The target was the transcription regulator PadR N-terminal domain-containing protein.

Target sequence: MMNIEEYMKTEITNKLISTPMKLLLIIGLLYEETQEWPGVSEIYTQINRNTHVWYNWQDFFLQQGLIEIKETKSAVGSTKKIVILTEKGRKIYELLKDCMDRLALIENEK

Starting antibody Fv, numbered sequentially along each chain: VH: QVQLVQSGAEVKKPGSSVKVSCKVSGGTFSSYDTNWVRQAPGQGLEWMGRINPRFGKINYAQKFQGRVTITADESTSTAYMELSSLRSEDTAVYYCARSIFFGPIMIWGQGTMVTVSS VL: DIQMTQSPSSLSASVGDRVTITCQASQDIYKFLNWYQHKPGKAPNLLISDASNLQTGVPSRFSGSGSGTHFTFTISSLQPEDIATYYCQHTWKGKHWTFGQGTKLEIK

The predicted pose of the binder on its target:
């Protein structure tokens, strides 16, 4: 089974989908893998710590009703922000994931 | 058009095990989670666990940890739930049910009656 | 595990009445709460997702609201076919789903 790292390594796949699509995929894949809504720091790990990439799109996702952000406490008691897909965001994630699965099949063809 | 078809009713003795099957037809098996939910006579719905076949993630309700085993066979589009060390209080209708990754349970099987008696 | 407590456990009402059922979570589940209808001899049926989102094909007399720990399910005008047991269920975290104990709804 592919983990999020394996999903995000494919060069053809990464160049064919937009940055905001990749960010939505990252949120959903992190949830599926960990069974918890990701913190912003976990998202940064998936985008090589390019934090400006996330903040360029965060307001758009909020304004379009694709995500919500909730503050909670980390294991050490500091405040952390978690990113939650809304029902609309989850529907879009499902379509993108199906697209990514189909692209992975095509990319592996000889 | 997606359907979940479960194996037939079973009568089991205390201390034995039961394995209920759930075949998915008319849809993509690996795109969704398969949940197991039971209802004992006169009781409410009780979530037992779930399998995500794409990521191989399996979660069990704490009450059933150690007695329940959930598996899936993608080649036959079939999920399985095995409950061991059966007791009379395990008499229930067992449902398999399909959910999206982190969304609601949307599609239910017909249920499998398991009766545990001497 | 997150505990889900429904009130009332049973309810008797007349056709045309407004019916309200509540669900309380033992911890903040944001709005990840679903409502199911379960009729004898049938599988459960999803009515409302994420506290308030009415499922396709579900009559508009059904509604839901709430967030955090307190949630409400309402039937605006009870119909005879609404006799069922109603369950809330959270999907806040993938590891620990639970159902409320159910509310049995009967017609007077």
């Amino acid at each position: 089974m592919m983990n999020i790292e394996e999903y995000m390594k494919t060069e053809i796949t990464n160049k064919l989908i937009s940055t905001p699509m990749k960010l939505l995929l990252i949120i959903g894949l992190l949830y599926e893998e960990t069974q918890e809504w990701p913190g912003v720091s976990e998202i940064y790990t998936q985008i090589n710590r390019n934090t400006h990439v996330w903040y360029n799109w965060q307001d758009f996702f909020l304004q379009q009703g694709l995500i919500e952000i909730k503050e909670t406490k980390s294991a050490v008691g500091s405040t952390k922000k978690i990113v939650i897909l809304t029902e609309k965001g989850r529907k879009i994630y499902e379509l993108l994931k199906d697209c990514m699965d189909r692209l992975a099949l095509i990319e592996n063809e000889k | 058009q997606v359907q979940l078809v479960q194996s037939g009713a079973e009568v089991k003795k205390p201390g034995s095990s039961v394995k209920v099957s759930c075949k998915v037809s008319g849809g993509t098996f690996s795109s969704y989670d398969t949940n197991w939910v039971r209802q004992a006579p006169g009781q409410g719905l009780e979530w037992m666990g779930r399998i995500n076949p794409r990521f191989g993630k399996i979660n069990y309700a704490q009450k059933f940890q150690g007695r329940v085993t959930i598996t899936a066979d993608e080649s036959t589009s079939t999920a399985y739930m095995e409950l061991s060390s059966l007791r009379s209080e395990d008499t229930a209708v067992y449902y398999c049910a399909r959910s999206i990754f982190f969304g609601p349970i949307m599609i239910w099987g017909q249920g499998t009656m398991v009766t545990v008696s001497s | 595990d997150i505990q889900m407590t429904q009130s009332p456990s049973s309810l008797s009402a007349s056709v045309g009445d407004r019916v309200t059922i509540t669900c309380q979570a033992s911890q903040d589940i944001y709005k990840f709460l679903n409502w199911y209808q379960h009729k004898p001899g049938k599988a459960p049926n999803l009515l409302i997702s994420d506290a308030s989102n009415l499922q396709t094909g579900v009559p508009s007399r059904f509604s839901g609201s709430g967030s955090g720990t307190h949630f409400t399910f309402t039937i605006s005008s009870l119909q005879p076919e609404d006799i069922a047991t109603y369950y809330c269920q959270h999907t806040w975290k993938g590891k620990h789903w639970t159902f409320g104990q159910g509310t049995k709804l009967e017609i007077k």

All structures and effects on binding were computed, and none was tested experimentally.

In step 1, for the binder carrying heavy-chain P53V and light-chain N53K + W92M, predicted association was disfavored relative to the starting Fv, which remained the working design. Light-chain W92 had lain against target W37, K70, I82 and I84, and light-chain N53 had hydrogen-bonded to target E87. Methionine may have covered that largely nonpolar patch less well, but the variant could not be placed reliably.

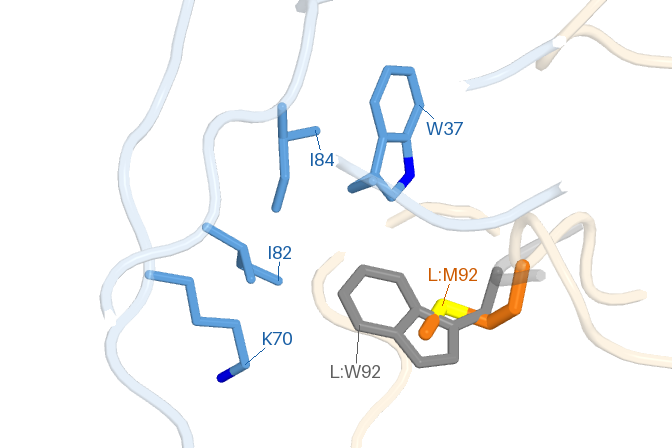
Light-chain W92M overlaid on the earlier pose, with the old side chain gray, the new one orange and target W37, K70, I82 and I84 blue. Throughout, dashed lines are the polar contacts of just the one model drawn; the description keeps to bonds found in a majority of the models.

In step 2, introducing heavy-chain P53N + R54L and light-chain K31L lowered predicted affinity, and the replacements were dropped. Heavy-chain R54 had formed a salt bridge with target D101, as had light-chain K31 with target E68. The new binding geometry was uncertain, but leucine's inability to pair with either acid offered a plausible explanation.

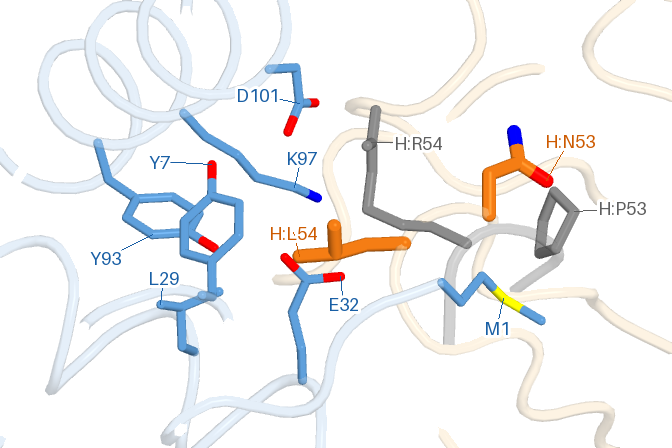
Heavy-chain P53N + R54L with target M1, K97 and D101.

The prediction for step 3, heavy-chain P53W + N59S + F102W, was essentially no change, so the working design stood. Heavy-chain F102 had nestled among target G28, Y31, W37, L85, R90 and Y93, and the larger tryptophan kept all but Y93. The other replaced positions had only grazed the target.

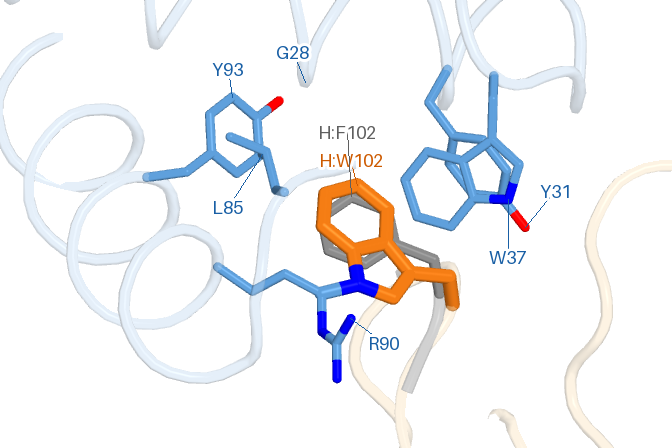
Heavy-chain F102W with target Y31, W37, R90 and Y93.

In step 4, heavy-chain T28I made for a better predicted binder and entered the working design. Threonine had made no lasting contact, whereas isoleucine rested against target D101. Heavy-chain S31 also gained a hydrogen bond to that aspartate, and heavy-chain R54 reached target Y7, suggesting that the larger side chain helped seat the neighboring loops.

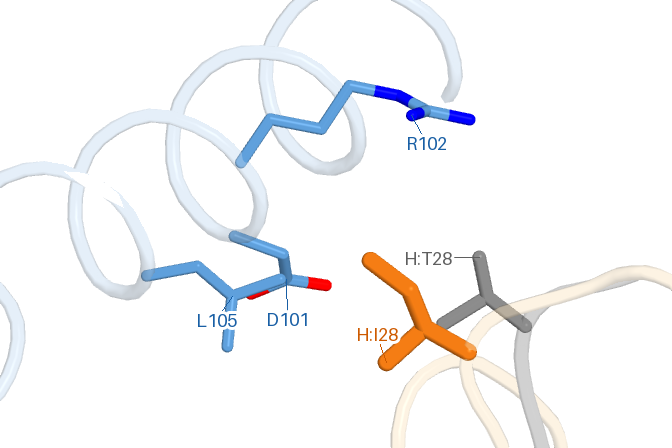
Heavy-chain T28I with target D101, R102 and L105, the old binder overlaid on the new pose.

With heavy-chain I100S in step 5, the modeled binder held the target about as tightly, and the replacement was not kept. Isoleucine had packed against target E94, which serine only brushed, so that packing appeared to contribute little.

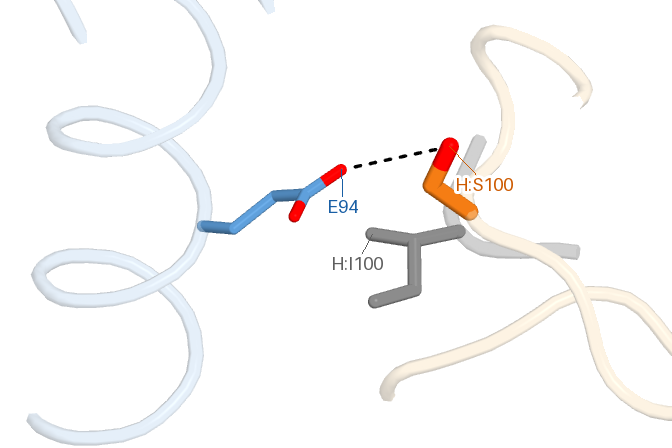
Heavy-chain I100S with target E94.

In step 6, for the binder carrying heavy-chain N52D + I100H and light-chain F32L + S49H, predicted association was disfavored relative to the working design, which was retained. Heavy-chain N52 had hydrogen-bonded to target E32, and light-chain F32 had leaned on target W37 and I84. Repulsion between acids or lost aromatic packing could have hurt, though no dependable complex emerged to show either.

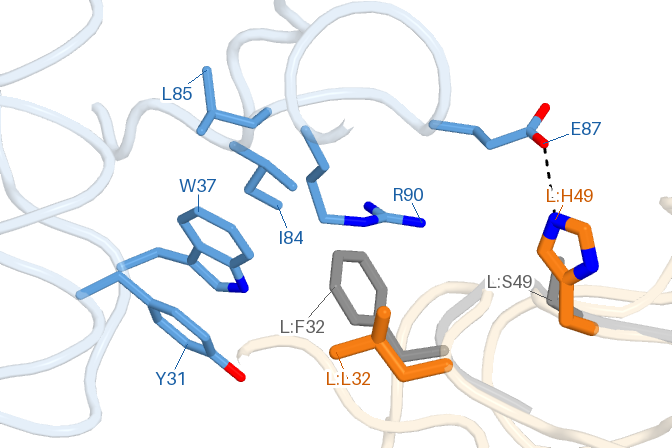
Light-chain F32L + S49H with target W37, I84 and E87.

In step 7, introducing light-chain K93M kept predicted affinity about level, and lysine stayed. It had only skimmed target Y31, Q35 and E36, whereas methionine packed against E36 and W37. Heavy-chain R54 and F55 meanwhile lost their packing on target Y7 and M2, respectively, perhaps offsetting the gain.

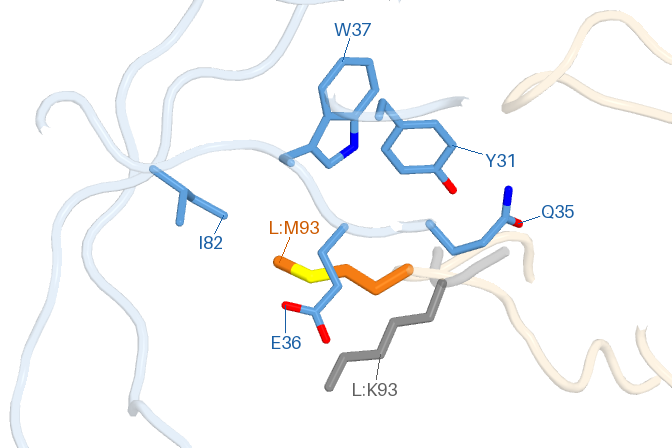
Light-chain K93M with target Y31, Q35, E36 and W37.

The prediction for step 8, heavy-chain R54V + G56L + K57H and light-chain D50Y, was much worse binding, and the set was discarded. It removed the charges that had paired heavy-chain R54 with target D101 and light-chain D50 with target R90. Those salt bridges may have mattered, although the variant's own contacts remained unresolved.

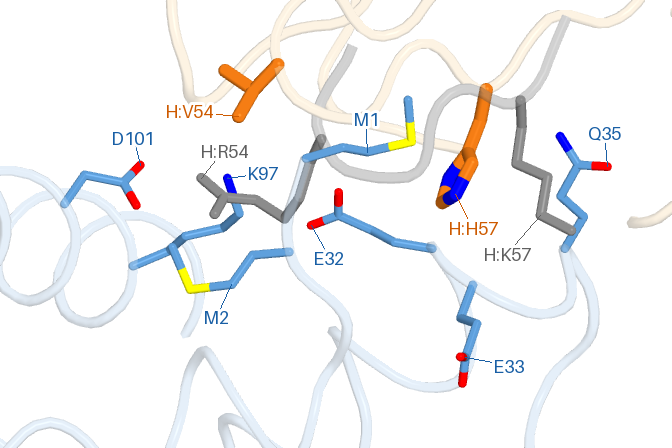
Heavy-chain R54V + K57H overlaid on the earlier pose, with target E33, Q35, K97 and D101.

In step 9, heavy-chain F55G + G103K and light-chain G94H made for a far worse predicted binder, which had no well-defined placement and was set aside. Heavy-chain F55 had spread over target M2, N3, I4, L29, E32 and E33, a surface glycine could not cover. The backbone of light-chain G94 had hydrogen-bonded to target Y31 and Q35, a close approach that a side chain might have obstructed.

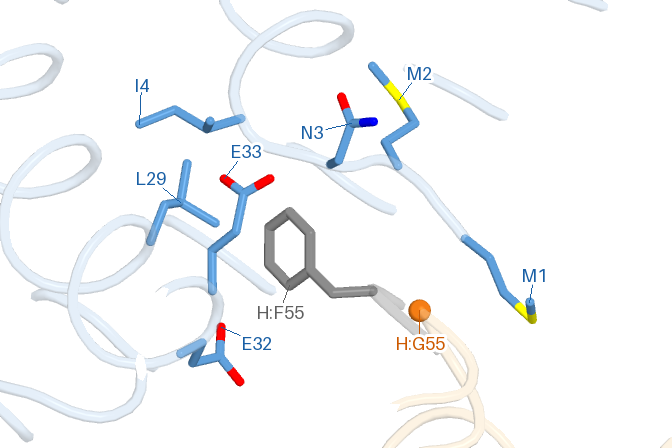
Heavy-chain F55G with target M2, I4, L29, E32 and E33.

With heavy-chain F101W and light-chain F32G + G94L in step 10, the binder was expected to bind far less tightly and was not pursued. Heavy-chain F101 had fitted against target E32 and Y93. Its enlargement, the missing light-chain ring beside target W37, or crowding at light-chain position 94 could each have contributed, but the model was too uncertain to distinguish them.

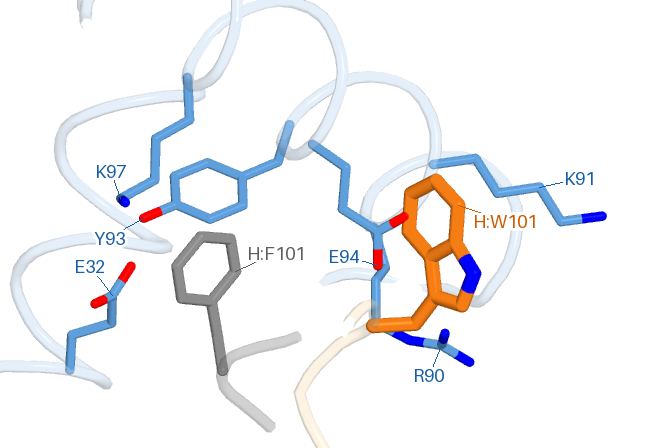
Heavy-chain F101W overlaid on the earlier pose, with target E32, Y93 and E94.

In step 11, for the binder carrying heavy-chain G56Y + K57G + F102R, predicted association was strongly disfavored, leaving the working design unchanged. Heavy-chain G56 and K57 had made only glancing contacts, while F102 had sat among target Y31, W37, L85, R90 and Y93. No convincing arrangement was found, but arginine probably suited this largely hydrophobic site poorly, especially beside another arginine.

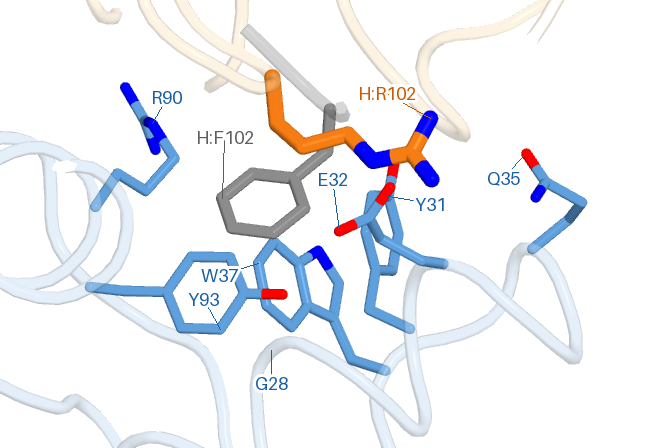
Heavy-chain F102R with target Y31, W37, R90 and Y93.

In step 12, introducing heavy-chain N52V + I100K + F102P raised predicted affinity, and all were carried forward. Proline retained packing against target Y31, W37 and R90, valine gave up the hydrogen bond to target E32, and lysine scarcely reached target E94. Heavy-chain R50 gained a hydrogen bond to target Q35. These mostly reduced contacts did not explain the improvement, though proline may have stiffened the loop in a useful shape.

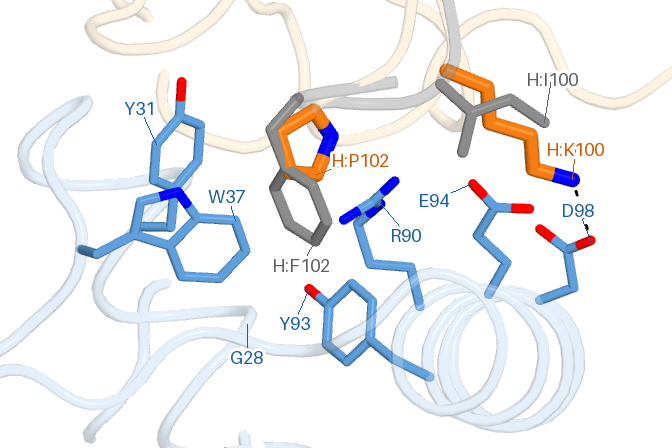
Heavy-chain I100K + F102P with target Y31, W37, R90 and E94.

The prediction for step 13, heavy-chain D33S + T34I + M106P, was better binding, and the set joined the working design. None of these positions touched the target consistently before or after, so the effect was presumably indirect, through loop shape. Heavy-chain I28, S31 and F55 gained contacts with target D101, K97 and I4, respectively, while others lapsed, including heavy-chain P102 against target W37.

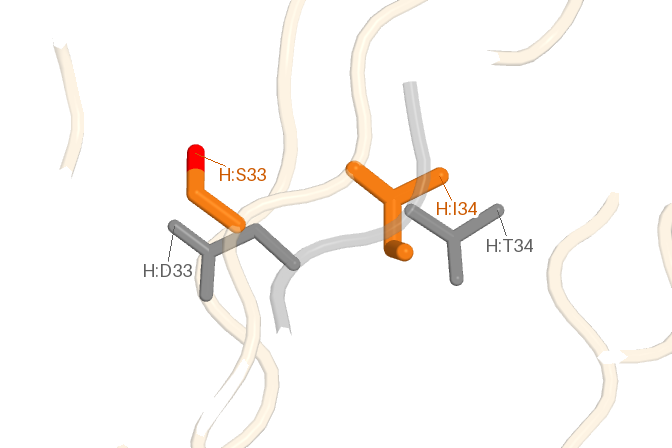
Heavy-chain D33S + T34I, with no target residue near enough to draw.

In step 14, heavy-chain V52Y + R54Y + K57N made for a far worse predicted binder and was rejected. New hydrogen bonds linked heavy-chain Y52 to target E32 and K97, and heavy-chain Y54 and N57 to the target backbone at M2 and E33. They apparently failed to repay the losses, which included the salt bridge to target D101 and the contacts of heavy-chain K100 with target E94 and K97.

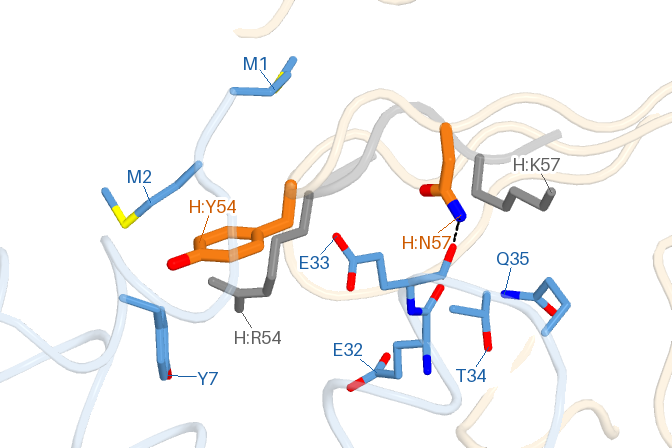
Heavy-chain R54Y + K57N with target M2, Y7, E33 and Q35.

With heavy-chain S30N and light-chain I29V + H96S + W97S in step 15, the modeled binder held the target more tightly and became the working design. The old residues had made no persistent contacts, and of the new ones only asparagine grazed the target, at M1. The benefit may have come from hydrogen bonds gained elsewhere, between heavy-chain S31 and target D101 and between light-chain S49 and target E87, despite a lost salt bridge from light-chain K95 to target E36.

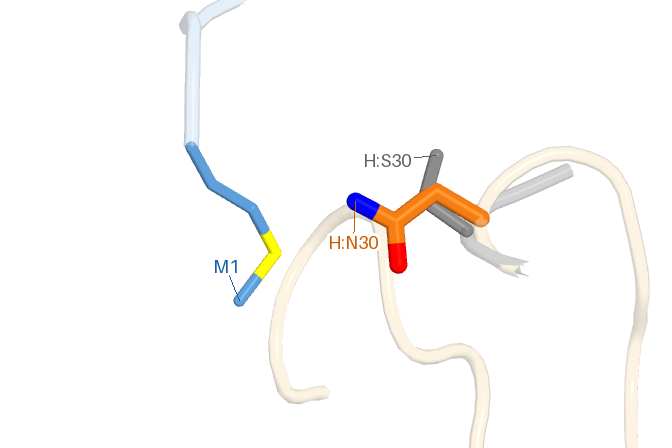
Heavy-chain S30N with target M1.

In step 16, for the binder carrying heavy-chain K57T and light-chain N53T + K95P, predicted association was strongly disfavored, and the replacements were dropped. Heavy-chain position 57 traded packing on target Q35 for a hydrogen bond to the target E33 backbone. Light-chain T53 hydrogen-bonded to target E87, but light-chain S49 ceased to. Proline made no stable contact and may have distorted its loop, since light-chain K93 lost its salt bridge to target E36.

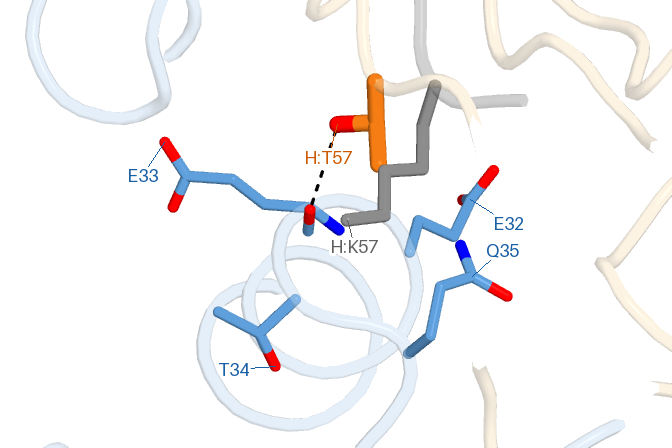
Heavy-chain K57T with target E32, E33, T34 and Q35.

The best design was that of step 15, predicted to bind far better than the starting Fv, with moderate confidence in its modeled interface. It carried heavy-chain T28I + S30N + D33S + T34I + N52V + I100K + F102P + M106P and light-chain I29V + H96S + W97S.

Final sequence: VH: QVQLVQSGAEVKKPGSSVKVSCKVSGGIFNSYSINWVRQAPGQGLEWMGRIVPRFGKINYAQKFQGRVTITADESTSTAYMELSSLRSEDTAVYYCARSKFPGPIPIWGQGTMVTVSS VL: DIQMTQSPSSLSASVGDRVTITCQASQDVYKFLNWYQHKPGKAPNLLISDASNLQTGVPSRFSGSGSGTHFTFTISSLQPEDIATYYCQHTWKGKSSTFGQGTKLEIK

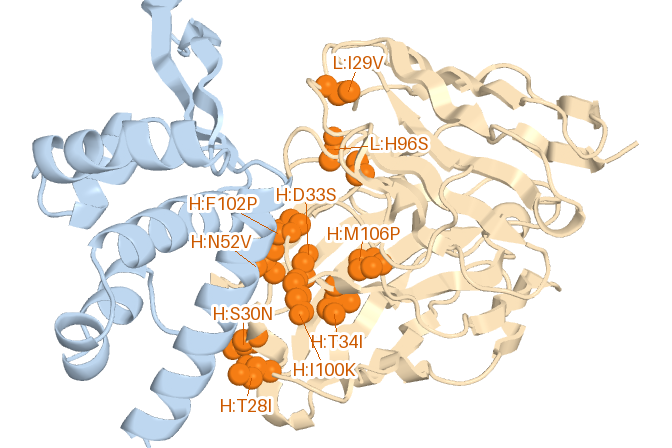
The whole final complex, with the target pale blue, the binder pale orange and side chains that differ from the start as orange spheres.

Against this target, the predictions favored aromatic packing supported by complementary charges. Heavy-chain F55 covered target I4 and L29, heavy-chain F101 met target Y31, W37 and Y93, and light-chain Y30, F32 and W92 gathered around target I84. Positive side chains at heavy-chain 54 and light-chain 31 paired with target D101 and E68, and an acid at light-chain 50 paired with target R90. The favored design also set heavy-chain I28 and the hydrogen-bonding S31 against target D101, and kept glycine at light-chain 94 for backbone hydrogen bonds. Heavy-chain 102 accommodated an aromatic ring or proline, while heavy-chain 100 was permissive.

The predictions argued against removing those salt bridges, shrinking heavy-chain F55 or light-chain F32 and W92, enlarging light-chain G94, replacing heavy-chain K57, or putting arginine at heavy-chain 102. Each of those warnings came from combined replacements, so none was isolated as a cause.